# Shaping a minibinder against a bacterial DUF1080 protein

The starting design was a 94-residue minibinder that met its target, a bacterial DUF1080 domain-containing protein, with two strands, a loop and a helix. All structures and binding changes described here were predicted by computer, and none was measured.

Target sequence: MGRAAGTPVPLAPVDRLELVNVRAAAVRYEGKAAIRLTEDSSKPQTPDMPLLAILAGPEVSDGSIELFVAGRLPEGASAGARGFVGLAFHVQEGGGRYQVLYLRPTNARAEDQLRRNHTTQYQALPGYPWHRLRAEQPSMFESYVDLEAGRWTKLRIELKGNTARLYVNGHPQPALIVNDLKTPDRSGRLALWIGPETVGYFAGLRVEAGK

Starting binder: MRQRYFYDPDSDLDEDELRELAERFAAIMRRRGFRVTVEDPYSEGKPALPDPDGEPLMAVYPDPARFLAIESNRLLTRREIRDALDEALRELRR

In silico complex, binder last:
Amino acid sequence: MGRAAGTPVPLAPVDRLELVNVRAAAVRYEGKAAIRLTEDSSKPQTPDMPLLAILAGPEVSDGSIELFVAGRLPEGASAGARGFVGLAFHVQEGGGRYQVLYLRPTNARAEDQLRRNHTTQYQALPGYPWHRLRAEQPSMFESYVDLEAGRWTKLRIELKGNTARLYVNGHPQPALIVNDLKTPDRSGRLALWIGPETVGYFAGLRVEAGK
Amino acid sequence: MRQRYFYDPDSDLDEDELRELAERFAAIMRRRGFRVTVEDPYSEGKPALPDPDGEPLMAVYPDPARFLAIESNRLLTRREIRDALDEALRELRR
Repeated sequence: MGRAAGTPVPLAPVDRLELVNVRAAAVRYEGKAAIRLTEDSSKPQTPDMPLLAILAGPEVSDGSIELFVAGRLPEGASAGARGFVGLAFHVQEGGGRYQVLYLRPTNARAEDQLRRNHTTQYQALPGYPWHRLRAEQPSMFESYVDLEAGRWTKLRIELKGNTARLYVNGHPQPALIVNDLKTPDRSGRLALWIGPETVGYFAGLRVEAGK
Repeated sequence: MRQRYFYDPDSDLDEDELRELAERFAAIMRRRGFRVTVEDPYSEGKPALPDPDGEPLMAVYPDPARFLAIESNRLLTRREIRDALDEALRELRR
């Protein structure tokens, strides 16, 4: 018997989401009722803009967050596209500051070993983007895990104090351990997150706040 | 004033290959009217990028952590940078 995964948090209807530079639609995708996120094409596409759908609640400090994500590339995607999908946590007002654990789904089965090693990542934005973390603390905030782009990947994120653990597809060992979450925020909202040039799908969110 | 863009080739490029990518990107941007330098990201005395109304300038920094940092005194969109990077990657792969 597996452990209960907390309380379901509805993602629909879409008008309950606070959208930041994204468009959201309720869809069915690969057998699940889901939210699809894409970049809002009516806005200038500047390099580092946040791309979030912020949930109205619950606010979370410590706890366990579980959801399904799938990321794929839009038509005409650039060489830099990866299908970036993840979950932001400790999200502050308007998405102005947040932490995120996320995937680069196209990396997982690439033949280039370094690309595979960047399949999971952590950032704390705006202050600690992936390139700063890699330059200052190489290998500490990204890892390999097997998954398939465009297919559902189950994420479980365990938050406790300044530590986060990412578990993928029900594996009992974490794919990534972050022992030094980079912002002082100890609570905030959750958000569905995509990176640039991504069609992202999200389903089945469950949250168990602080044990 | 200064816009920065960070590009991850997400590949095991050695220092020479990453510098070649930076140089090919720089050549493309020079054809588009920029004065472009390829710089050491950790050198002291980085060149000043003047006012947005001056001549178009760009600095490209191949980083030992295997990414490119790109700065300009002009506001650039992701599409503008992407097109030039895609061309540079195609040239590198020939």

The binder's loop, carrying Asp8, Pro9, Asp10 and Asp12, lay among the target's Arg82, Arg104, Arg115 and Arg134. Beside it, binder Phe6 and Phe67 covered a helical patch formed by the target's Trp130 and His131. The binder's second helix presented Arg78, Arg82 and Asp86 to the target's loops and nearby glutamates.

Each variant was compared with the baseline, the best design up to that point. Substitutions always refer to the binder.

## 1. R78M+R82I

Both substitutions put hydrophobic side chains on the second helix. Binder Arg78 had formed a salt bridge with target Glu39, hydrogen-bonded to Gln45 and Thr46, and leaned on Pro196. Binder Arg82 had paired with target Glu197.

The variant was predicted to bind far more weakly, so the starting design remained the baseline. No reliable placement on the target emerged. Removing two charge pairs at once was a plausible cause, though neither substitution could be blamed individually.

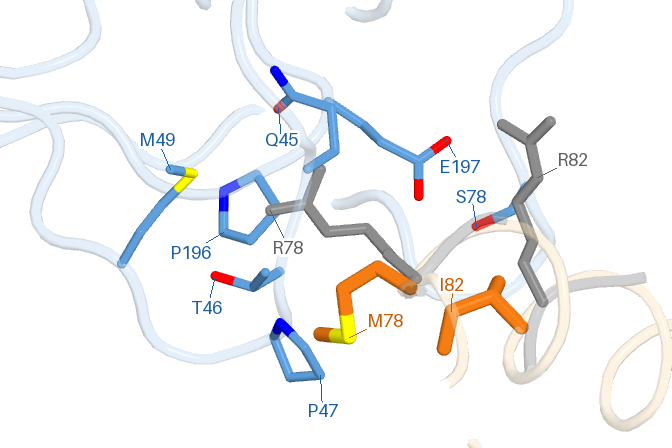
R78M+R82I overlaid on the earlier design's pose near target Gln45, Pro196 and Glu197, with old side chains in gray, new ones in orange and target residues in blue. Here and below, any dashes link polar atoms that lie close in one sampled model; the discussion ignores those that don't recur across predictions.

## 2. S11G

Binder Ser11, in the acidic loop, had only grazed target Asp112 and Leu114.

In the prediction, S11G outperformed the baseline and took its place. Glycine made the same faint contacts, but its neighbors shifted. Binder Asp12 traded a backbone hydrogen bond to target Asp112 for a salt bridge with Arg115. Binder Asp10 now bonded to that arginine backbone to backbone, and Phe6 reached target Trp130. Glycine's conformational freedom may have let the loop settle more comfortably.

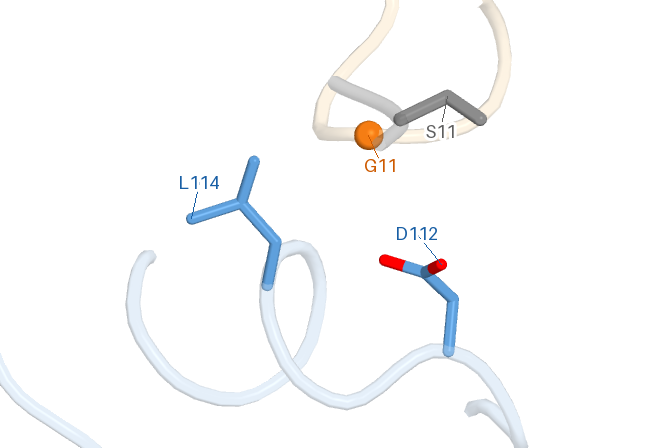
S11G beside target Asp112 and Leu114.

## 3. R82S

Binder Arg82, on the second helix, had been hydrogen-bonding to target Ser78 and resting against Glu197 in a salt bridge.

Predicted affinity was much lower, and the baseline stood. Serine only brushed target Ser78, and binder Arg78 lost its packing against target Thr46. The missing charge pair may have mattered in this particular sequence, although that would not make arginine necessary in every background.

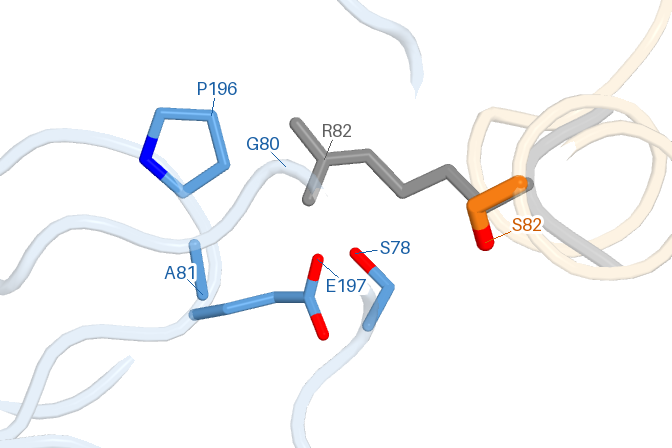
R82S with target Ser78, Pro196 and Glu197.

## 4. D8I+F67W

Binder Asp8, in the loop, had formed salt bridges with target Arg104 and Arg134, made a backbone hydrogen bond with target Arg82 and touched Trp130. Binder Phe67, on the fourth strand, had lain against target Trp130 and His131.

Together the substitutions were expected to make binding far weaker, and they were dropped. The model could not dock this variant convincingly. Isoleucine cannot balance two arginines, and tryptophan may have crowded the aromatic patch, but the two effects could not be separated.

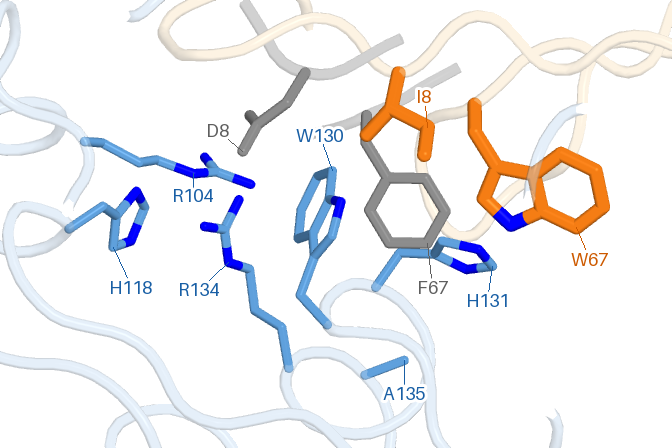
D8I+F67W among target Arg104, Trp130, His131 and Arg134.

## 5. F67M

Here binder Phe67 changed alone, exchanging the ring that sat on target Trp130 and His131 for a flexible chain.

F67M was a predicted setback and was not kept. Methionine reached both partners, and binder Tyr7 even gained contact with target Gly80. A flat, rigid ring probably fitted the two aromatic side chains better than a flexible one of similar hydrophobicity.

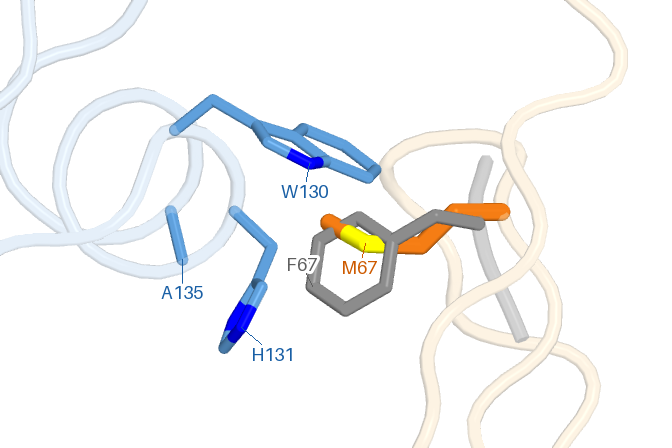
F67M against target Trp130 and His131.

## 6. Q3R+R82S

Binder Gln3, on the first strand, had rested on target Pro47. Binder Arg82 still held target Ser78 and Glu197.

This pair gained predicted affinity and became the baseline. Arg3 had no consistent partner in this model, and Ser82 only skimmed target Ser78. Binder Tyr7 picked up target Gly80, while binder Arg78 let go of target Thr46.

Since R82S alone had fared badly on the same baseline, Q3R apparently more than compensated, though it was never tried alone. The contacts did not explain how. One possibility was that the pair preserved the binder's net charge.

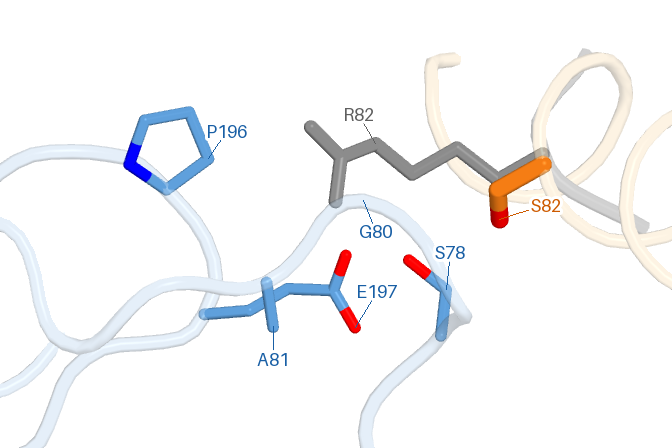
The R82S substitution of this pair, near target Ser78 and Glu197.

## 7. R78F

Binder Arg78 had kept its salt bridge to target Glu39, along with hydrogen bonds to Gln45 and contact with Pro196.

The R78F variant was expected to bind much more weakly and was set aside. Phenylalanine retained the backbone bond to Gln45 and lay against Pro196 and Glu197, but the salt bridge vanished. Binder Pro9 also lost its hydrogen bond to target Arg115. A nonpolar ring seemed a poor substitute for a positive charge between two glutamates.

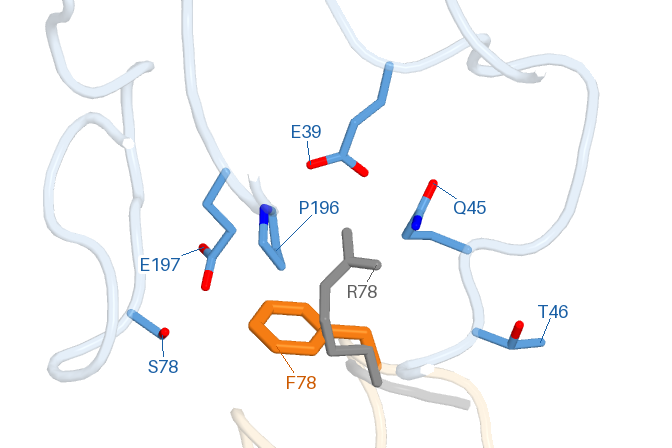
R78F with target Glu39, Gln45, Pro196 and Glu197.

## 8. D12Y+R66W

Binder Asp12 had formed a salt bridge with target Arg115 while sitting close to the like-charged Asp112. Binder Arg66, on the fourth strand, had scarcely reached target Leu114.

The pair fell far short of the baseline in the prediction and was discarded. Tyr12 merely grazed Asp112, and Trp66 found no lasting partner. Binder Asp10 lost its backbone bond to Arg115, and binder Tyr7 and Ala65 lost contacts too. Any relief of charge repulsion was perhaps outweighed by a looser hold on Arg115, though R66W may have contributed.

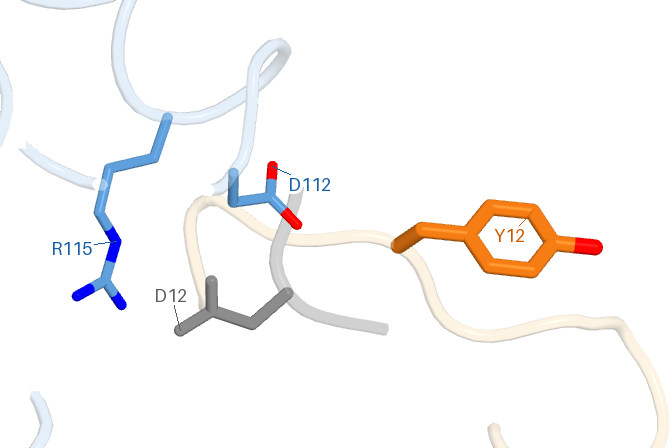
The D12Y substitution near target Asp112 and Arg115.

## 9. R4S+L76E

Binder Arg4, on the first strand, and Leu76, in a loop before the second helix, had each made only glancing contact with target Pro47.

Modelled affinity was higher, and both substitutions entered the baseline. Ser4 hovered near target Pro47 and Asp48, and Glu76 near Gln45 and Thr46, while binder Tyr5 came away from Pro47. These contacts did not account for the gain. Both changes made the binder more negative, which might suit an arginine-rich site, but neither was tested separately.

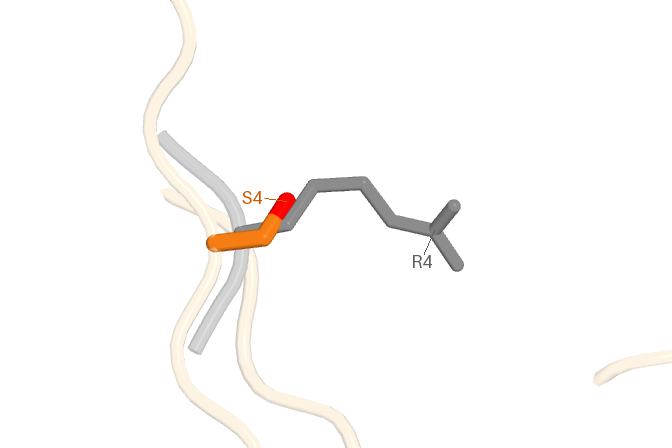
R4S, with no target residue close enough to be drawn.

## 10. F67L+S82A

Binder Phe67 had remained on target Trp130 and His131, while binder Ser82 lay at the fringe of target Ser78.

The pair was expected to weaken binding greatly, leaving the baseline unchanged. Leucine and alanine kept the same partners as their predecessors, but binder Arg3 lost a contact it had by then made with target Thr46. The result fitted the ring preference suggested by F67M, although S82A could have shared responsibility.

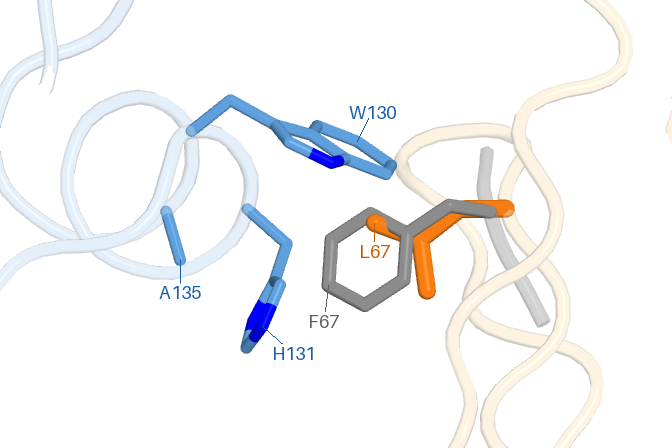
The F67L substitution against target Trp130 and His131.

## 11. F6I+R78K

Binder Phe6, on the first strand, had covered target Trp130 and His131. Binder Arg78 had paired with target Glu39, bonded to the Gln45 backbone and lain along Thr46, Pro47 and Pro196.

This combination was a likely setback and was not carried forward. Isoleucine still touched both aromatic residues. Lysine kept the salt bridge and backbone bond and rested on Gln45 and Pro47, but no longer on Thr46 or Pro196. The preserved charge may explain why the predicted loss was milder than with R78F. What remained could have come from poorer packing at either position.

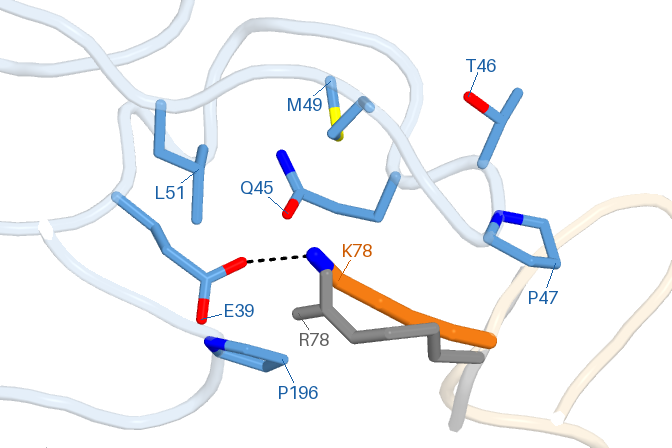
The R78K substitution with target Glu39, Gln45, Pro47 and Pro196.

## 12. P9K

Binder Pro9, between the loop's Asp8 and Asp10, had made a backbone hydrogen bond to target Arg115.

P9K cost a great deal of predicted affinity, so proline stayed. The hydrogen bond disappeared and lysine just reached target Arg82, although binder Tyr5 regained target Pro47. Proline probably held the loop in a useful shape, and a positive charge may have been unwelcome among the target's arginines.

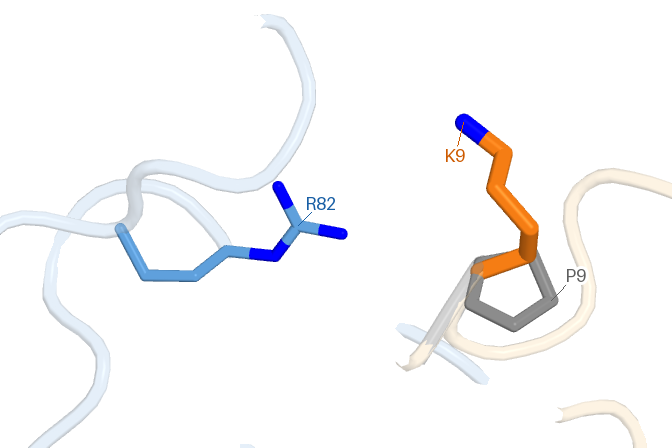
P9K near target Arg82.

## 13. D12W

Binder Asp12, the loop residue salt-bridged to target Arg115, was replaced by a large aromatic side chain.

The D12W variant was predicted to bind more weakly and was not adopted. Tryptophan lay against Arg115, but the salt bridge was gone, as was binder Pro9's hydrogen bond to that residue. Aromatic rings can pair well with arginine, yet this variant and the earlier one containing D12Y both suggested that an acid served better here.

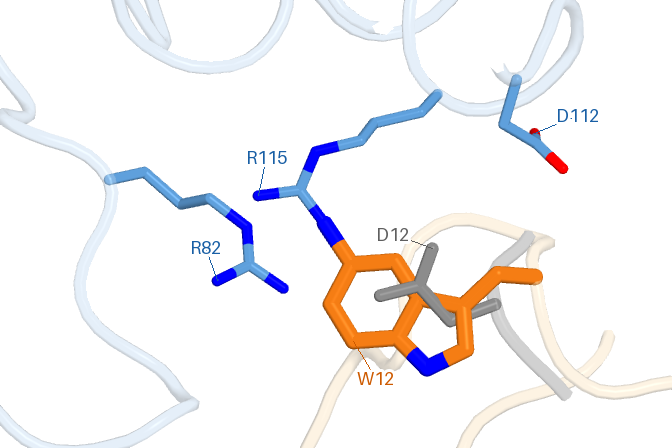
D12W with target Arg82, Asp112 and Arg115.

## 14. F6V+L89A

Both substitutions shrank hydrophobic side chains. Binder Phe6 had sat on target Trp130 and His131, and binder Leu89, on the second helix, had lightly touched target Ala79.

The pair ranked far below the baseline in predicted binding and was dropped. Valine still met both aromatic residues, Ala89 had no regular target contact, and binder Arg3 slipped off target Thr46. Valine may have covered the patch too thinly, or losing leucine may have loosened the helix.

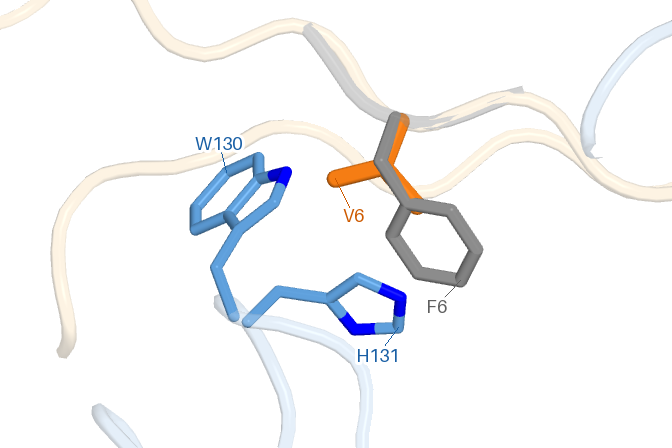
The F6V substitution beside target Trp130 and His131.

## 15. D86A

Binder Asp86, on the second helix, had rested against target Ser78 and hydrogen-bonded to the backbone of Ala79.

Computed affinity was far lower, and the baseline held. Alanine made no persistent contact, and binder Pro9 and Asp10 both lost backbone bonds to target Arg115. Those more distant losses suggested that Asp86 helped position the whole binder, beyond supplying one hydrogen bond.

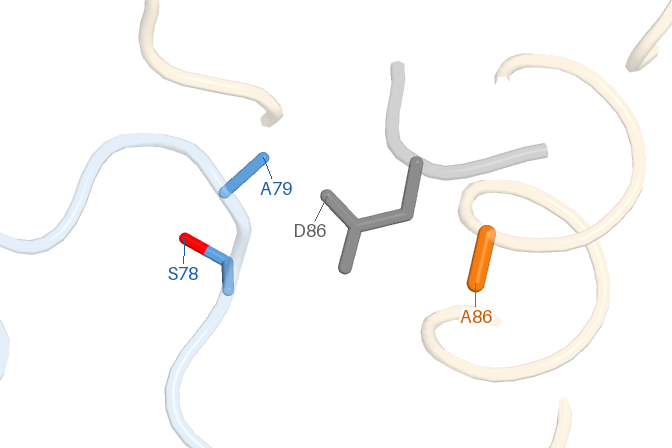
D86A next to target Ser78 and Ala79.

## 16. D8W+P9V

Binder Asp8 had bridged target Arg104 and Arg134 and contacted target Arg82 and Trp130. Its neighbor Pro9 had hydrogen-bonded to target Arg115.

The two substitutions were expected to make binding much weaker and were not kept. The prediction gave no trustworthy arrangement of the complex. Losing both the loop's charge pairs at position 8 and its rigid proline was a likely reason, though their shares were unknown.

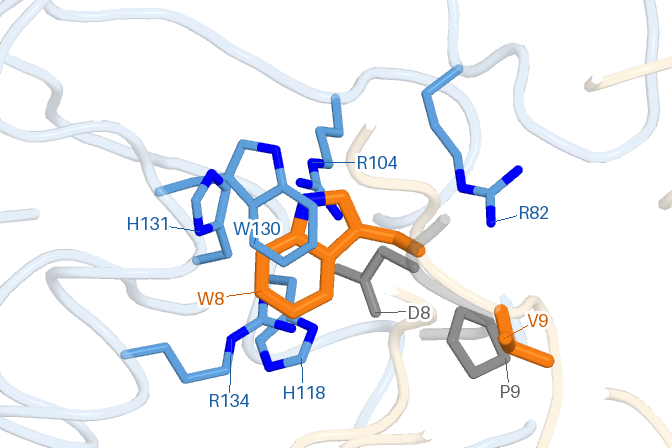
D8W+P9V overlaid on the earlier design's pose, among target Arg82, Arg104, Trp130 and Arg134.

## The resulting design

The best design was variant 9, which carried Q3R, R4S, S11G, L76E and R82S. It was predicted to bind far better than the start, with a confidently modelled interface.

Final binder: MRRSYFYDPDGDLDEDELRELAERFAAIMRRRGFRVTVEDPYSEGKPALPDPDGEPLMAVYPDPARFLAIESNRLETRREISDALDEALRELRR

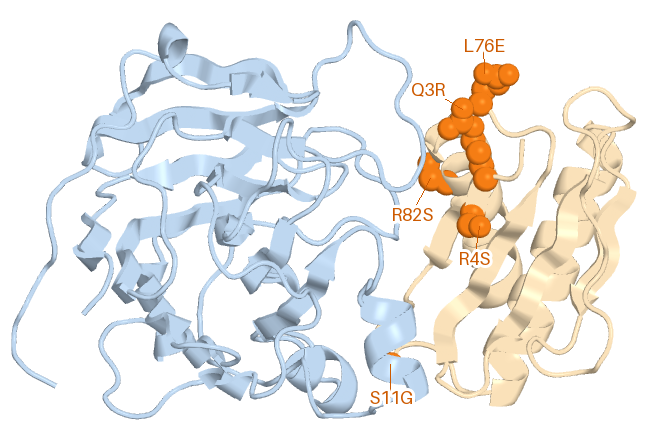
The final complex, with the target in pale blue, the binder in pale orange and the side chains that differ from the start as orange spheres.

## What this target wants

The predictions favored an acidic binder loop facing the target's arginines: Asp8 for Arg104 and Arg134, Asp10 for Arg82 and Arg104, and Asp12 for Arg115. Asp10 also hydrogen-bonded to target Asn107 and His118, but it was never substituted, so its importance was inferred from contacts alone. The loop did best with proline at position 9 and glycine at 11.

On the target's Trp130 and His131, the predictions favored phenylalanine at binder position 67 and probably at 6, which was only changed in pairs. On the binder's second helix, they favored Arg78 for target Glu39 and Asp86 for the backbone of target Ala79. Serine at binder position 82 paid off only alongside Arg3, which ended up against target Thr46 and Pro47.

The predictions argued against replacing those charged anchors with hydrophobic side chains, putting lysine at position 9, or trading the phenylalanines for aliphatic residues. Gains came from changes around the edges of the interface that left this core in place.